The binder covered a face of the Na+-translocating membrane potential-generating system MpsC domain-containing protein where strands expose aromatic and aliphatic side chains, bordered by polar loops and charged helices.

Target sequence: MTKGQVEAQISEAISKFEFEHMGRGPERIRTIIFQDMIVIRIKGFLSVSEKSLSQTKEGVELVKRMRTALFENARDLLEETIKSVIDVDIISTYSDVSTRTGEKIIAIVADRDIEKTII

Starting minibinder, 71 residues: MSEEEELERIFRIMSRHYRKNIRETKGKPGEERGYEEMLNALERMKKAVKNYPPKEAINKLYKIFGPVVLQ

In silico complex, binder last:
């Protein structure tokens, strides 16, 4: 597989994961591989209700708290999803949610250079 | 601006963004940790980009962090 094919497969796996565990699929997912890292950007992450709630500072806090808890609950499954595409172990996983843009970023650190496992 | 200077600018903006978010979420469990972890991820990315042509690294970073950098 090429690096681009692996990136696309990760995006597809994450889209399925989001649909199955968050109740809706995102509008767009972009994945890049940086040596031992995978960085994923998810557009259309927030639902209409969450966008509406995010119009206030209090609502932003509620949405972010909920999304943080959901991510922590699903962390192991997310890591299994990544490992189904790439034969690596995952050292750490980070996430960041923007209520302003409705986007999520996930950064994943593997135990080795991912690009070398693809070639 | 050189491509190397653009890379430095991108990382400076991204770091500032996450440091600001850490300050604004201090004392809110889960939120602060997520931003701190992203800052760690950025430091790893700074090392990783040295293995790429600068133009390619810039394109990769904009695919992910464009909304933060281009504000």
């Amino acid at each position: 597989m090429t690096k681009g094919q692996v990136e696309a497969q990760i995006s597809e796996a994450i889209s399925k994961f989001e649909f199955e565990h968050m109740g809706r699929g995102p509008e767009r997912i972009r994945t890049i591989i940086f040596q031992d890292m995978i960085v994923i950007r998810i557009k259309g992450f927030l639902s209409v209700s969450e966008k509406s709630l995010s119009q206030t500072k209090e609502g932003v806090e509620l949405v972010k708290r909920m999304r943080t808890a959901l991510f922590e609950n699903a962390r192991d499954l997310l890591e299994e999803t990544i490992k189904s595409v790439i034969d690596v172990d995952i050292i750490s996983t980070y996430s960041d949610v923007s209520t302003r843009t409705g986007e999520k970023i996930i950064a994943i650190v593997a135990d080795r250079d991912i690009e070398k496992t693809i070639i | 601006m050189s491509e190397e200077e653009e890379l430095e600018r991108i990382f400076r903006i991204m770091s500032r963004h996450y440091r600001k978010n850490i300050r604004e979420t201090k004392g809110k469990p889960g939120e602060e940790r997520g931003y701190e972890e992203m800052l760690n991820a950025l430091e790893r990315m700074k090392k990783a980009v040295k293995n790429y042509p600068p133009k390619e690294a810039i394109n990769k970073l904009y695919k992910i962090f464009g909304p933060v950098v281009l504000q």

The binder's second and third helices lay over target Ile32, Phe34, Met37, Val39, Tyr94 and Ile105. All structures, and all judgments of whether binding grew, shrank or held, were computed rather than measured.

## Candidate 1

Ala48Ile with Lys63Ile left predicted affinity about unchanged. In the second helix, Ile48 kept alanine's contacts with target Phe34 and Gln35 and reached Met37. In the third, Ile63 stayed against target Ile32 but lost a backbone hydrogen bond to Arg41, and binder Glu56 lost its salt bridge to target Lys3. Gains and losses may have cancelled. The starting design remained the current lead.

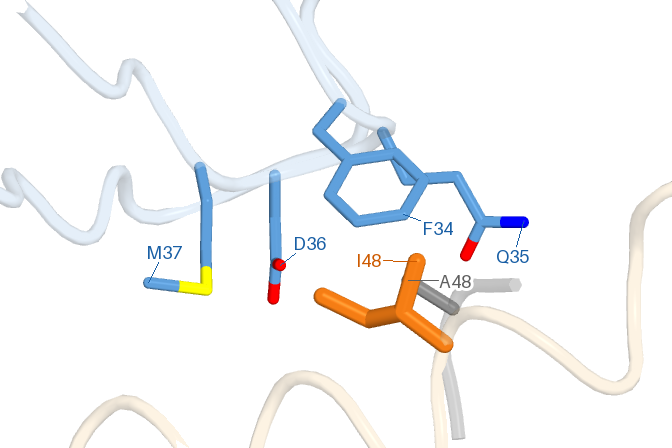
Ala48Ile beside target Phe34, Gln35 and Met37, with the old side chain gray, the new one orange and target residues blue. Dashes in these pictures mark polar contacts in a single prediction; some don't hold up in repeat predictions, and the text doesn't count them.

## Candidate 2

Tyr52His and Ile64Lys were predicted to diminish binding. The loop residue Tyr52 had hydrogen-bonded to target Gln35 and Glu115, while Ile64 had nestled among target Ile32, Val39 and Ile105. The variant could not be placed reliably, but burying a lysine charge in that hydrophobic patch would probably be costly.

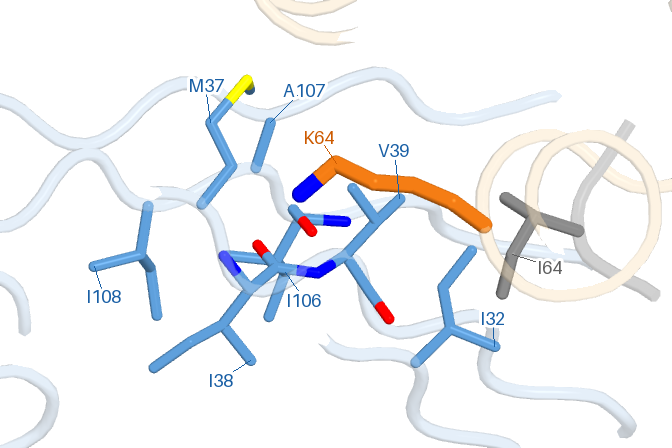
Ile64Lys, overlaid on the lead's pose, near target Ile32, Met37 and Val39.

## Candidate 3

With Glu31Arg and Phe65Tyr, predicted affinity fell sharply. Glu31 had rested against target Lys64, and Phe65 against target Val39 and Ile105. Arginine might repel the lysine, and tyrosine's hydroxyl might lack a partner, though no dependable structure supported either idea.

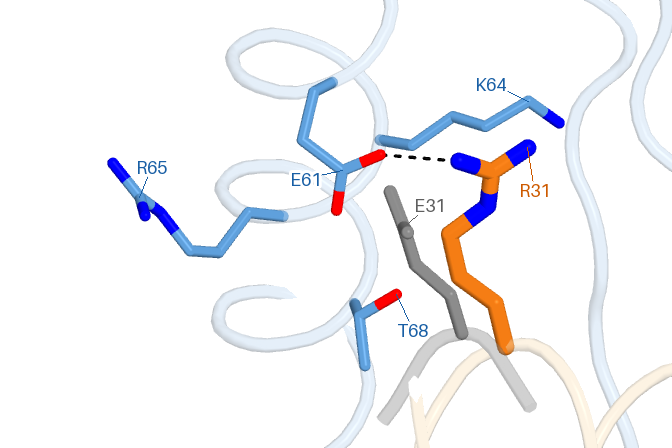
Glu31Arg near target Glu61, Lys64 and Arg65.

## Candidate 4

Glu31Ile plus Glu37Ala ranked worse. These second-helix glutamates had touched target Lys64 and Tyr94, respectively. The new binding geometry was uncertain; removing an acid near lysine and trimming a side chain beside tyrosine could each have contributed.

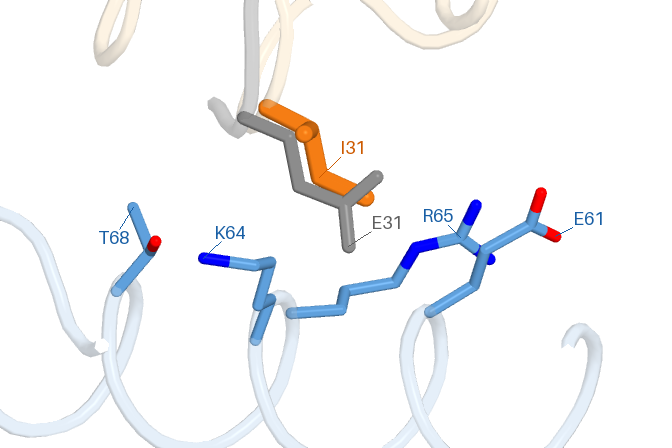
Glu31Ile with target Glu61, Lys64 and Thr68.

## Candidate 5

Predicted binding was weaker with Lys60Tyr and Ile64Tyr. Lys60 had leaned on target Phe34 and formed a salt bridge with Glu7, which tyrosine cannot do. A ring may also have been too bulky for Ile64's niche on the target strands, although the resulting model was unreliable.

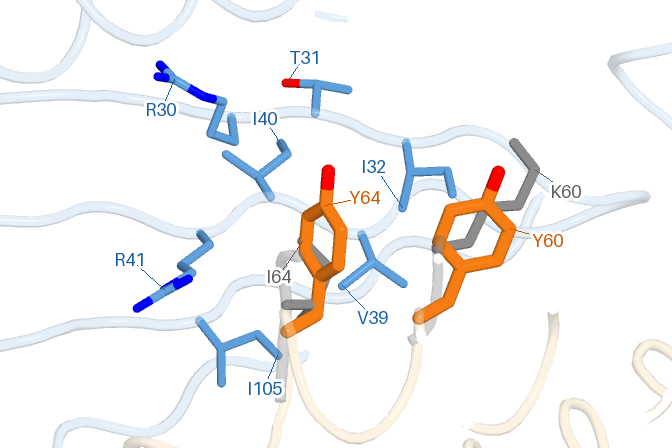
Ile64Tyr and Lys60Tyr with target Arg30, Ile32, Val39 and Arg41.

## Candidate 6

Gly34Arg and Tyr62Leu lowered predicted affinity. Gly34 had only grazed target Ser95, as Tyr62 had target Arg41. Those contacts explain little, and the new ones were uncertain, but arginine may not have fitted where glycine faced the strand.

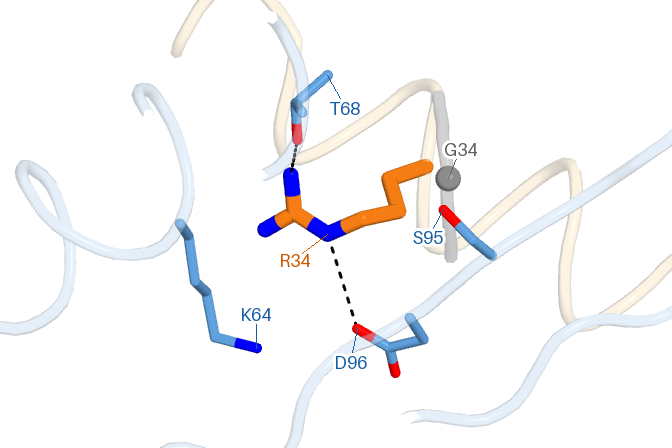
Gly34Arg near target Lys64, Thr68, Ser95 and Asp96.

## Candidate 7

The replacements Glu37Met and Lys63Glu ranked worse. Glu37 had contacted target Tyr94, and Lys63 had lain along target Ile32. Glutamate offers less hydrocarbon than lysine for covering isoleucine, a possible cause that remained open without a trustworthy pose.

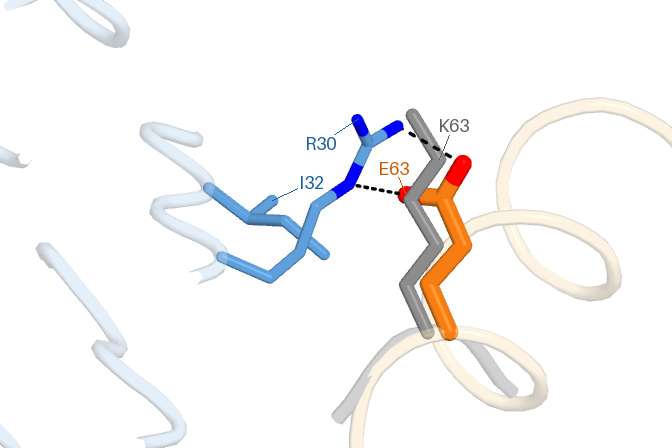
Lys63Glu beside target Arg30 and Ile32.

## Candidate 8

Met38Lys with Phe65Gln made predicted binding much weaker. From separate helices, Met38 and Phe65 had converged on target Ile105. No clear arrangement emerged for the variant. Polar side chains probably covered this patch poorly, even with target Asp96 nearby as a potential partner for lysine.

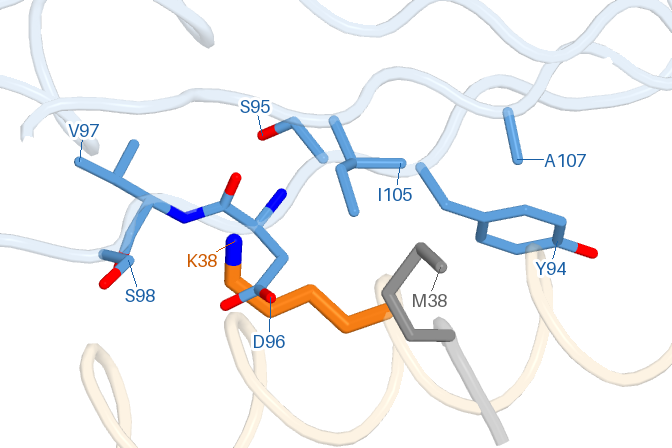
Met38Lys, superimposed on the lead's pose, near target Tyr94, Asp96 and Ile105.

## Candidate 9

Predicted affinity fell with Tyr18Glu and Lys28Gln. First-helix Tyr18 had hydrogen-bonded to target Asp96, and loop residue Lys28 had paired with target Glu61. The new contacts were unresolved, but the replacements may have set acid against acid while neutralizing a favorable charge.

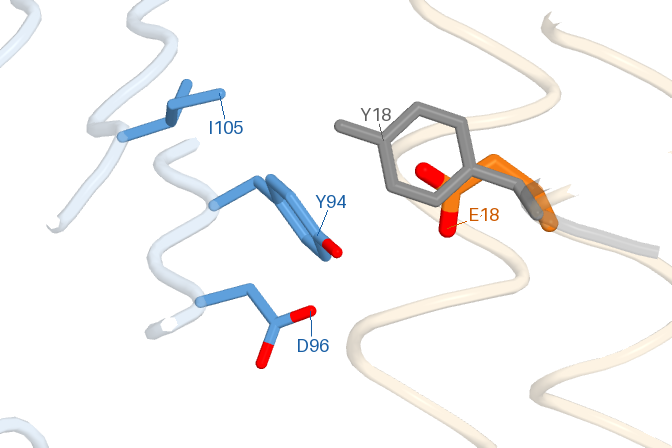
Tyr18Glu with target Tyr94, Asp96 and Ile105.

## Candidate 10

Glu31Trp and Tyr35Lys were predicted to diminish binding. Both original residues had engaged target Lys64, Tyr35 through a hydrogen bond. Removing a negative charge and adding a positive one there was plausibly unfavorable, though the binder's position became uncertain.

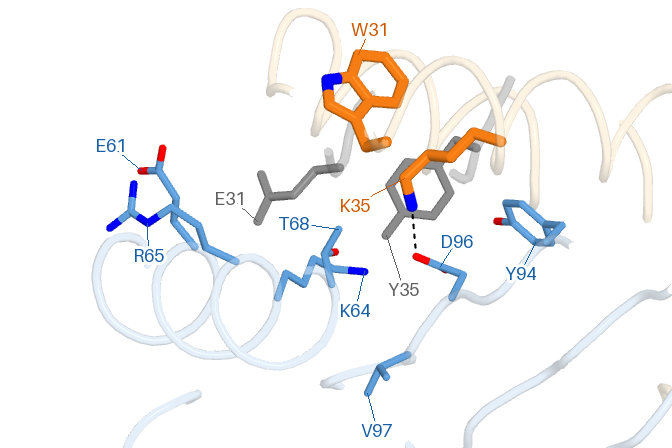
Tyr35Lys and Glu31Trp near target Glu61, Lys64 and Asp96.

## Candidate 11

Gly34Ala together with Glu37Tyr ranked worse, so the starting design still led. Both replacements added bulk where the second helix had passed target Tyr94 and Ser95. Crowding is possible, but no reliable complex was available to show it.

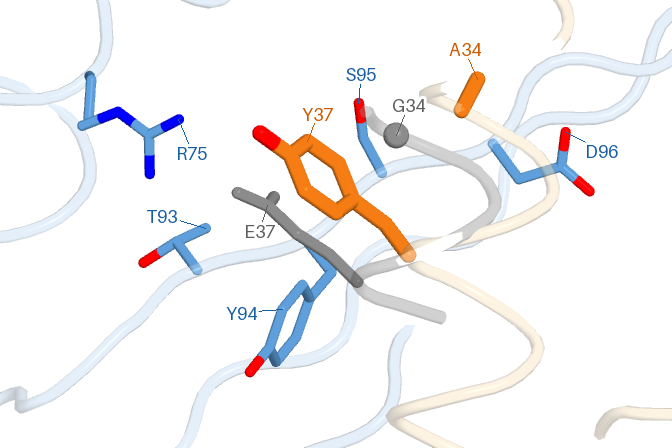
Glu37Tyr and Gly34Ala opposite target Arg75, Tyr94 and Ser95.

## Candidate 12

Met45Leu and Asn51His were predicted to boost binding greatly, and this candidate became the current lead. In the second helix, Met45 had touched target Met37 and Val39; Leu45 touched Met37 and Phe34. His51 preserved asparagine's hydrogen bond to target Gln35 and added packing against it.

Farther away, binder Lys28 lost its salt bridge to target Glu61, which instead hydrogen-bonded to the backbone of binder Gly30 and Glu31. Glu31 also reached target Val60. Branched leucine and the histidine ring may have seated the helix better, but their contributions could not be separated.

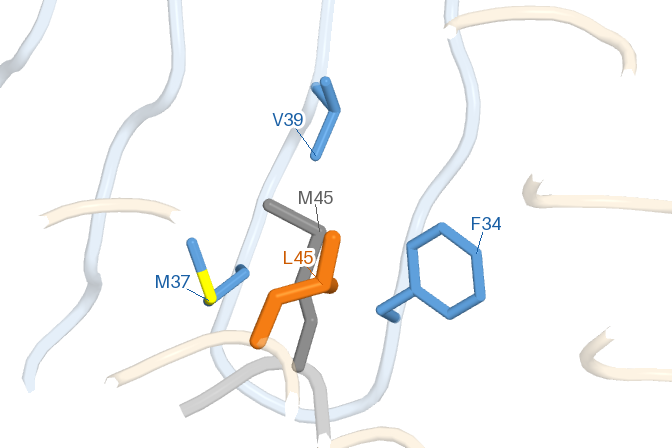
Met45Leu among target Phe34, Met37 and Val39.

## Candidate 13

Adding Gly30Glu and Lys63Ile to the new lead weakened predicted binding. Glu30 lost glycine's backbone hydrogen bond to target Glu61 and merely brushed Arg65. Binder Glu31 lost its backbone bond too, and binder Arg33 its salt bridge with target Glu72. Ile63 retained target Arg30 and Arg41 but left Ile32. Glycine may have allowed a close approach that glutamate hindered.

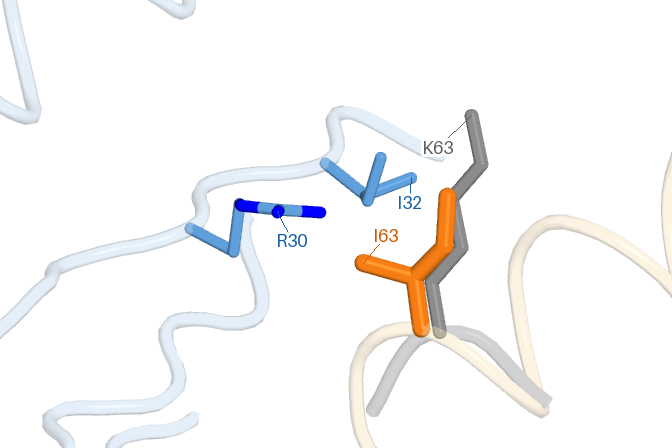
Lys63Ile near target Arg30 and Ile32.

## Candidate 14

Ala48Ile and Lys63Ile, repeated on the current lead, ranked worse. Ile48 extended beyond target Phe34 to Gln35 and Met37, and Ile63 kept lysine's contacts. However, binder Gly30 and Glu31 lost their backbone bonds to target Glu61. The starting design had no such bonds to lose, which may explain why it tolerated this pair.

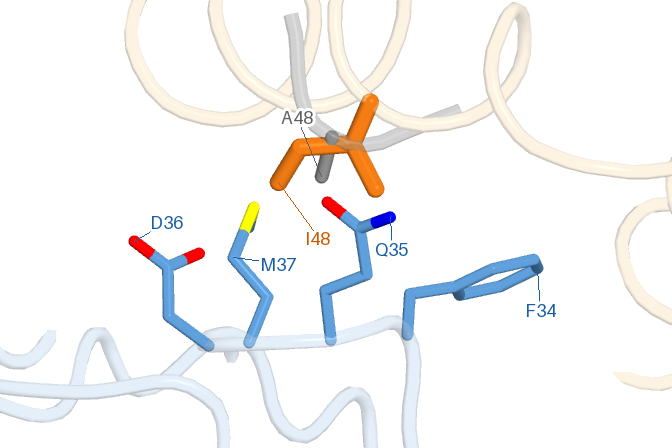
Ala48Ile against target Phe34, Gln35 and Met37.

## Candidate 15

With Lys28Arg and Lys63Ile, predicted affinity rose sharply, and both were carried forward into the current lead. Arg28, like lysine, sat near the positive charge of target Lys57, but also packed against that residue. Ile63 kept the contacts with target Arg30, Ile32 and Arg41, while binder Lys60 lost a hydrogen bond to the backbone of target Ile33.

These modest changes do not fully explain the gain. Arginine's broad, flat end may have helped, and isoleucine may suit the nonpolar strand surface, but neither was tried alone, and Ile63 had brought no improvement with other partners.

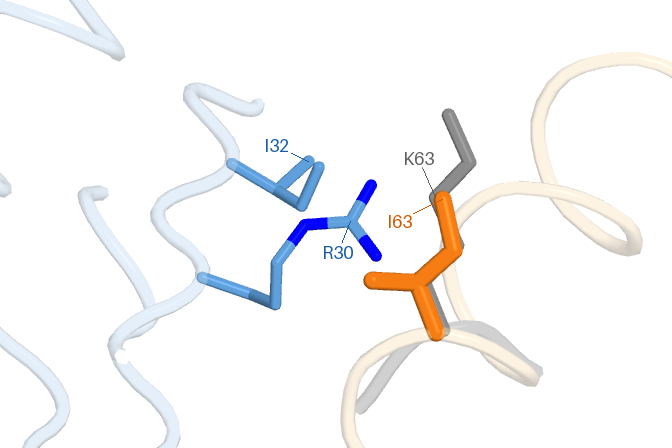
Lys63Ile alongside target Arg30 and Ile32.

## Candidate 16

Tyr18His and Asn40Val ranked far worse. His18 hydrogen-bonded to target Asp96, whereas Tyr18 in this lead had only skimmed target Ile105. Val40 largely lost asparagine's contact with target Tyr94. Target Glu61 gained a salt bridge with binder Arg28 but lost its bonds to the backbone of binder Gly30 and Glu31. The new polar contacts apparently did not compensate.

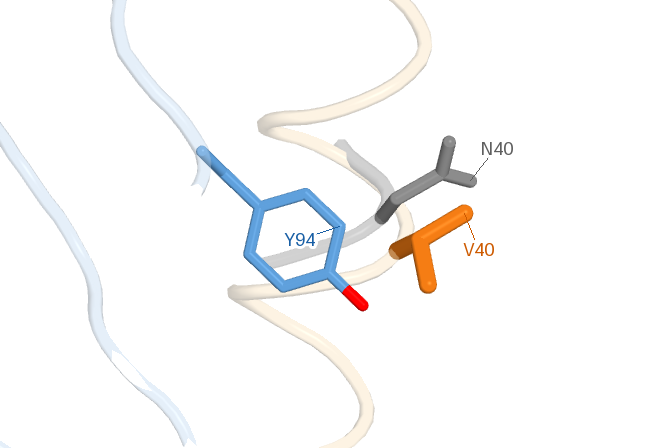
Asn40Val beside target Tyr94.

## Candidate 17

Predicted binding was much weaker with Glu31His and Asn40Ile. His31 still touched target Val60 and Lys64 and lay against Glu61, but both backbone bonds to Glu61 disappeared. Ile40 hardly reached target Tyr94, and binder Glu37 lost its hydrogen bond to target Ser95. Like valine, isoleucine branches near the backbone and may fit position 40 poorly, though neither was tested alone.

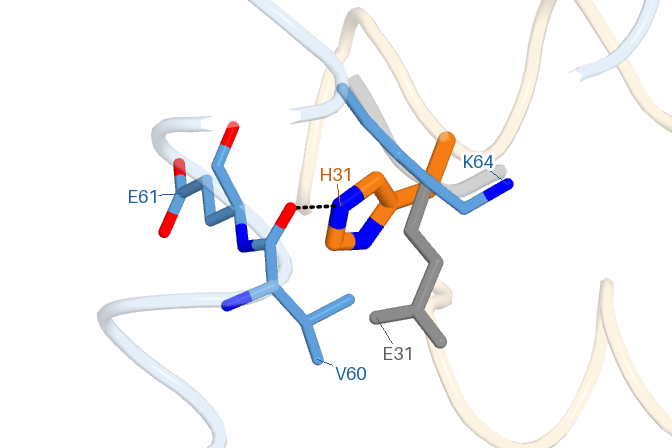
Glu31His with target Val60, Glu61 and Lys64.

## Candidate 18

Tyr52Arg and Leu61Val made predicted affinity fall steeply. Tyr52 and Leu61 had both pressed on target Phe34, and Tyr52 had hydrogen-bonded to target Glu115 and the Gln35 backbone. The variant had no credible pose, but removing the ring and shortening leucine probably loosened the enclosure around Phe34.

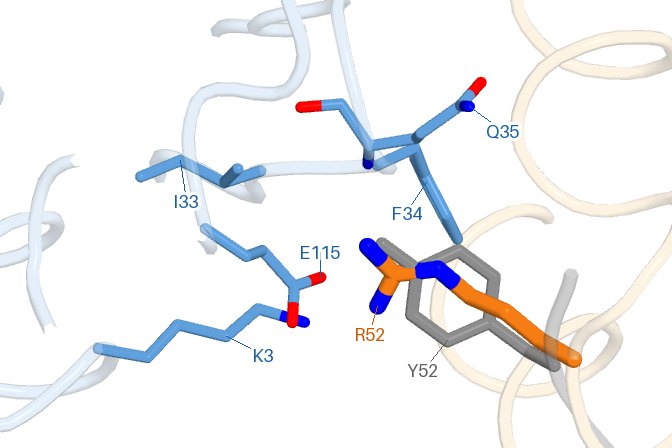
Tyr52Arg, overlaid on the lead's pose, near target Phe34, Gln35 and Glu115.

## The final design

Candidate 15 was best overall. Carrying Lys28Arg, Met45Leu, Asn51His and Lys63Ile, it ranked far better than the start, with a confidently predicted interface.

Final sequence: MSEEEELERIFRIMSRHYRKNIRETKGRPGEERGYEEMLNALERLKKAVKHYPPKEAINKLYIIFGPVVLQ

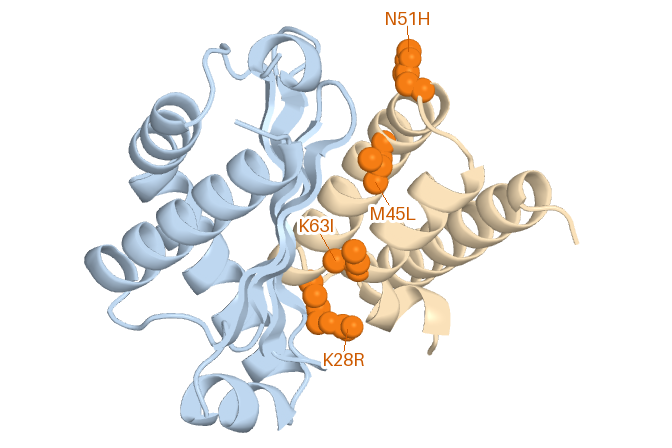
The final complex, with the target pale blue, the binder pale orange and side chains that differ from the start as orange spheres.

The predictions favored a hydrophobic center: binder Leu45, Ala48, Val49, Tyr52 and Leu61 around target Phe34, and binder Met38, Ile63, Ile64 and Phe65 across target Ile32, Val39 and Ile105. At one rim, they favored rings that both pack and hydrogen-bond, with His51 and Tyr52 at target Gln35. At the other, they favored Arg28 against target Lys57, and a small Gly30 that, with Glu31, offered its backbone to target Glu61. Polar Glu37 and Asn40 suited the surface around target Tyr94.

Because replacements came in pairs, cautions about single binder positions are inferences. The predictions argued against charge or added polarity at 38, 64 and 65, bulk at 30 and 34, branching near the backbone at 40, and replacing Glu31 or Tyr52. Once the backbone bonds to target Glu61 had formed, every candidate seen to lose them ranked worse, whatever contacts it gained.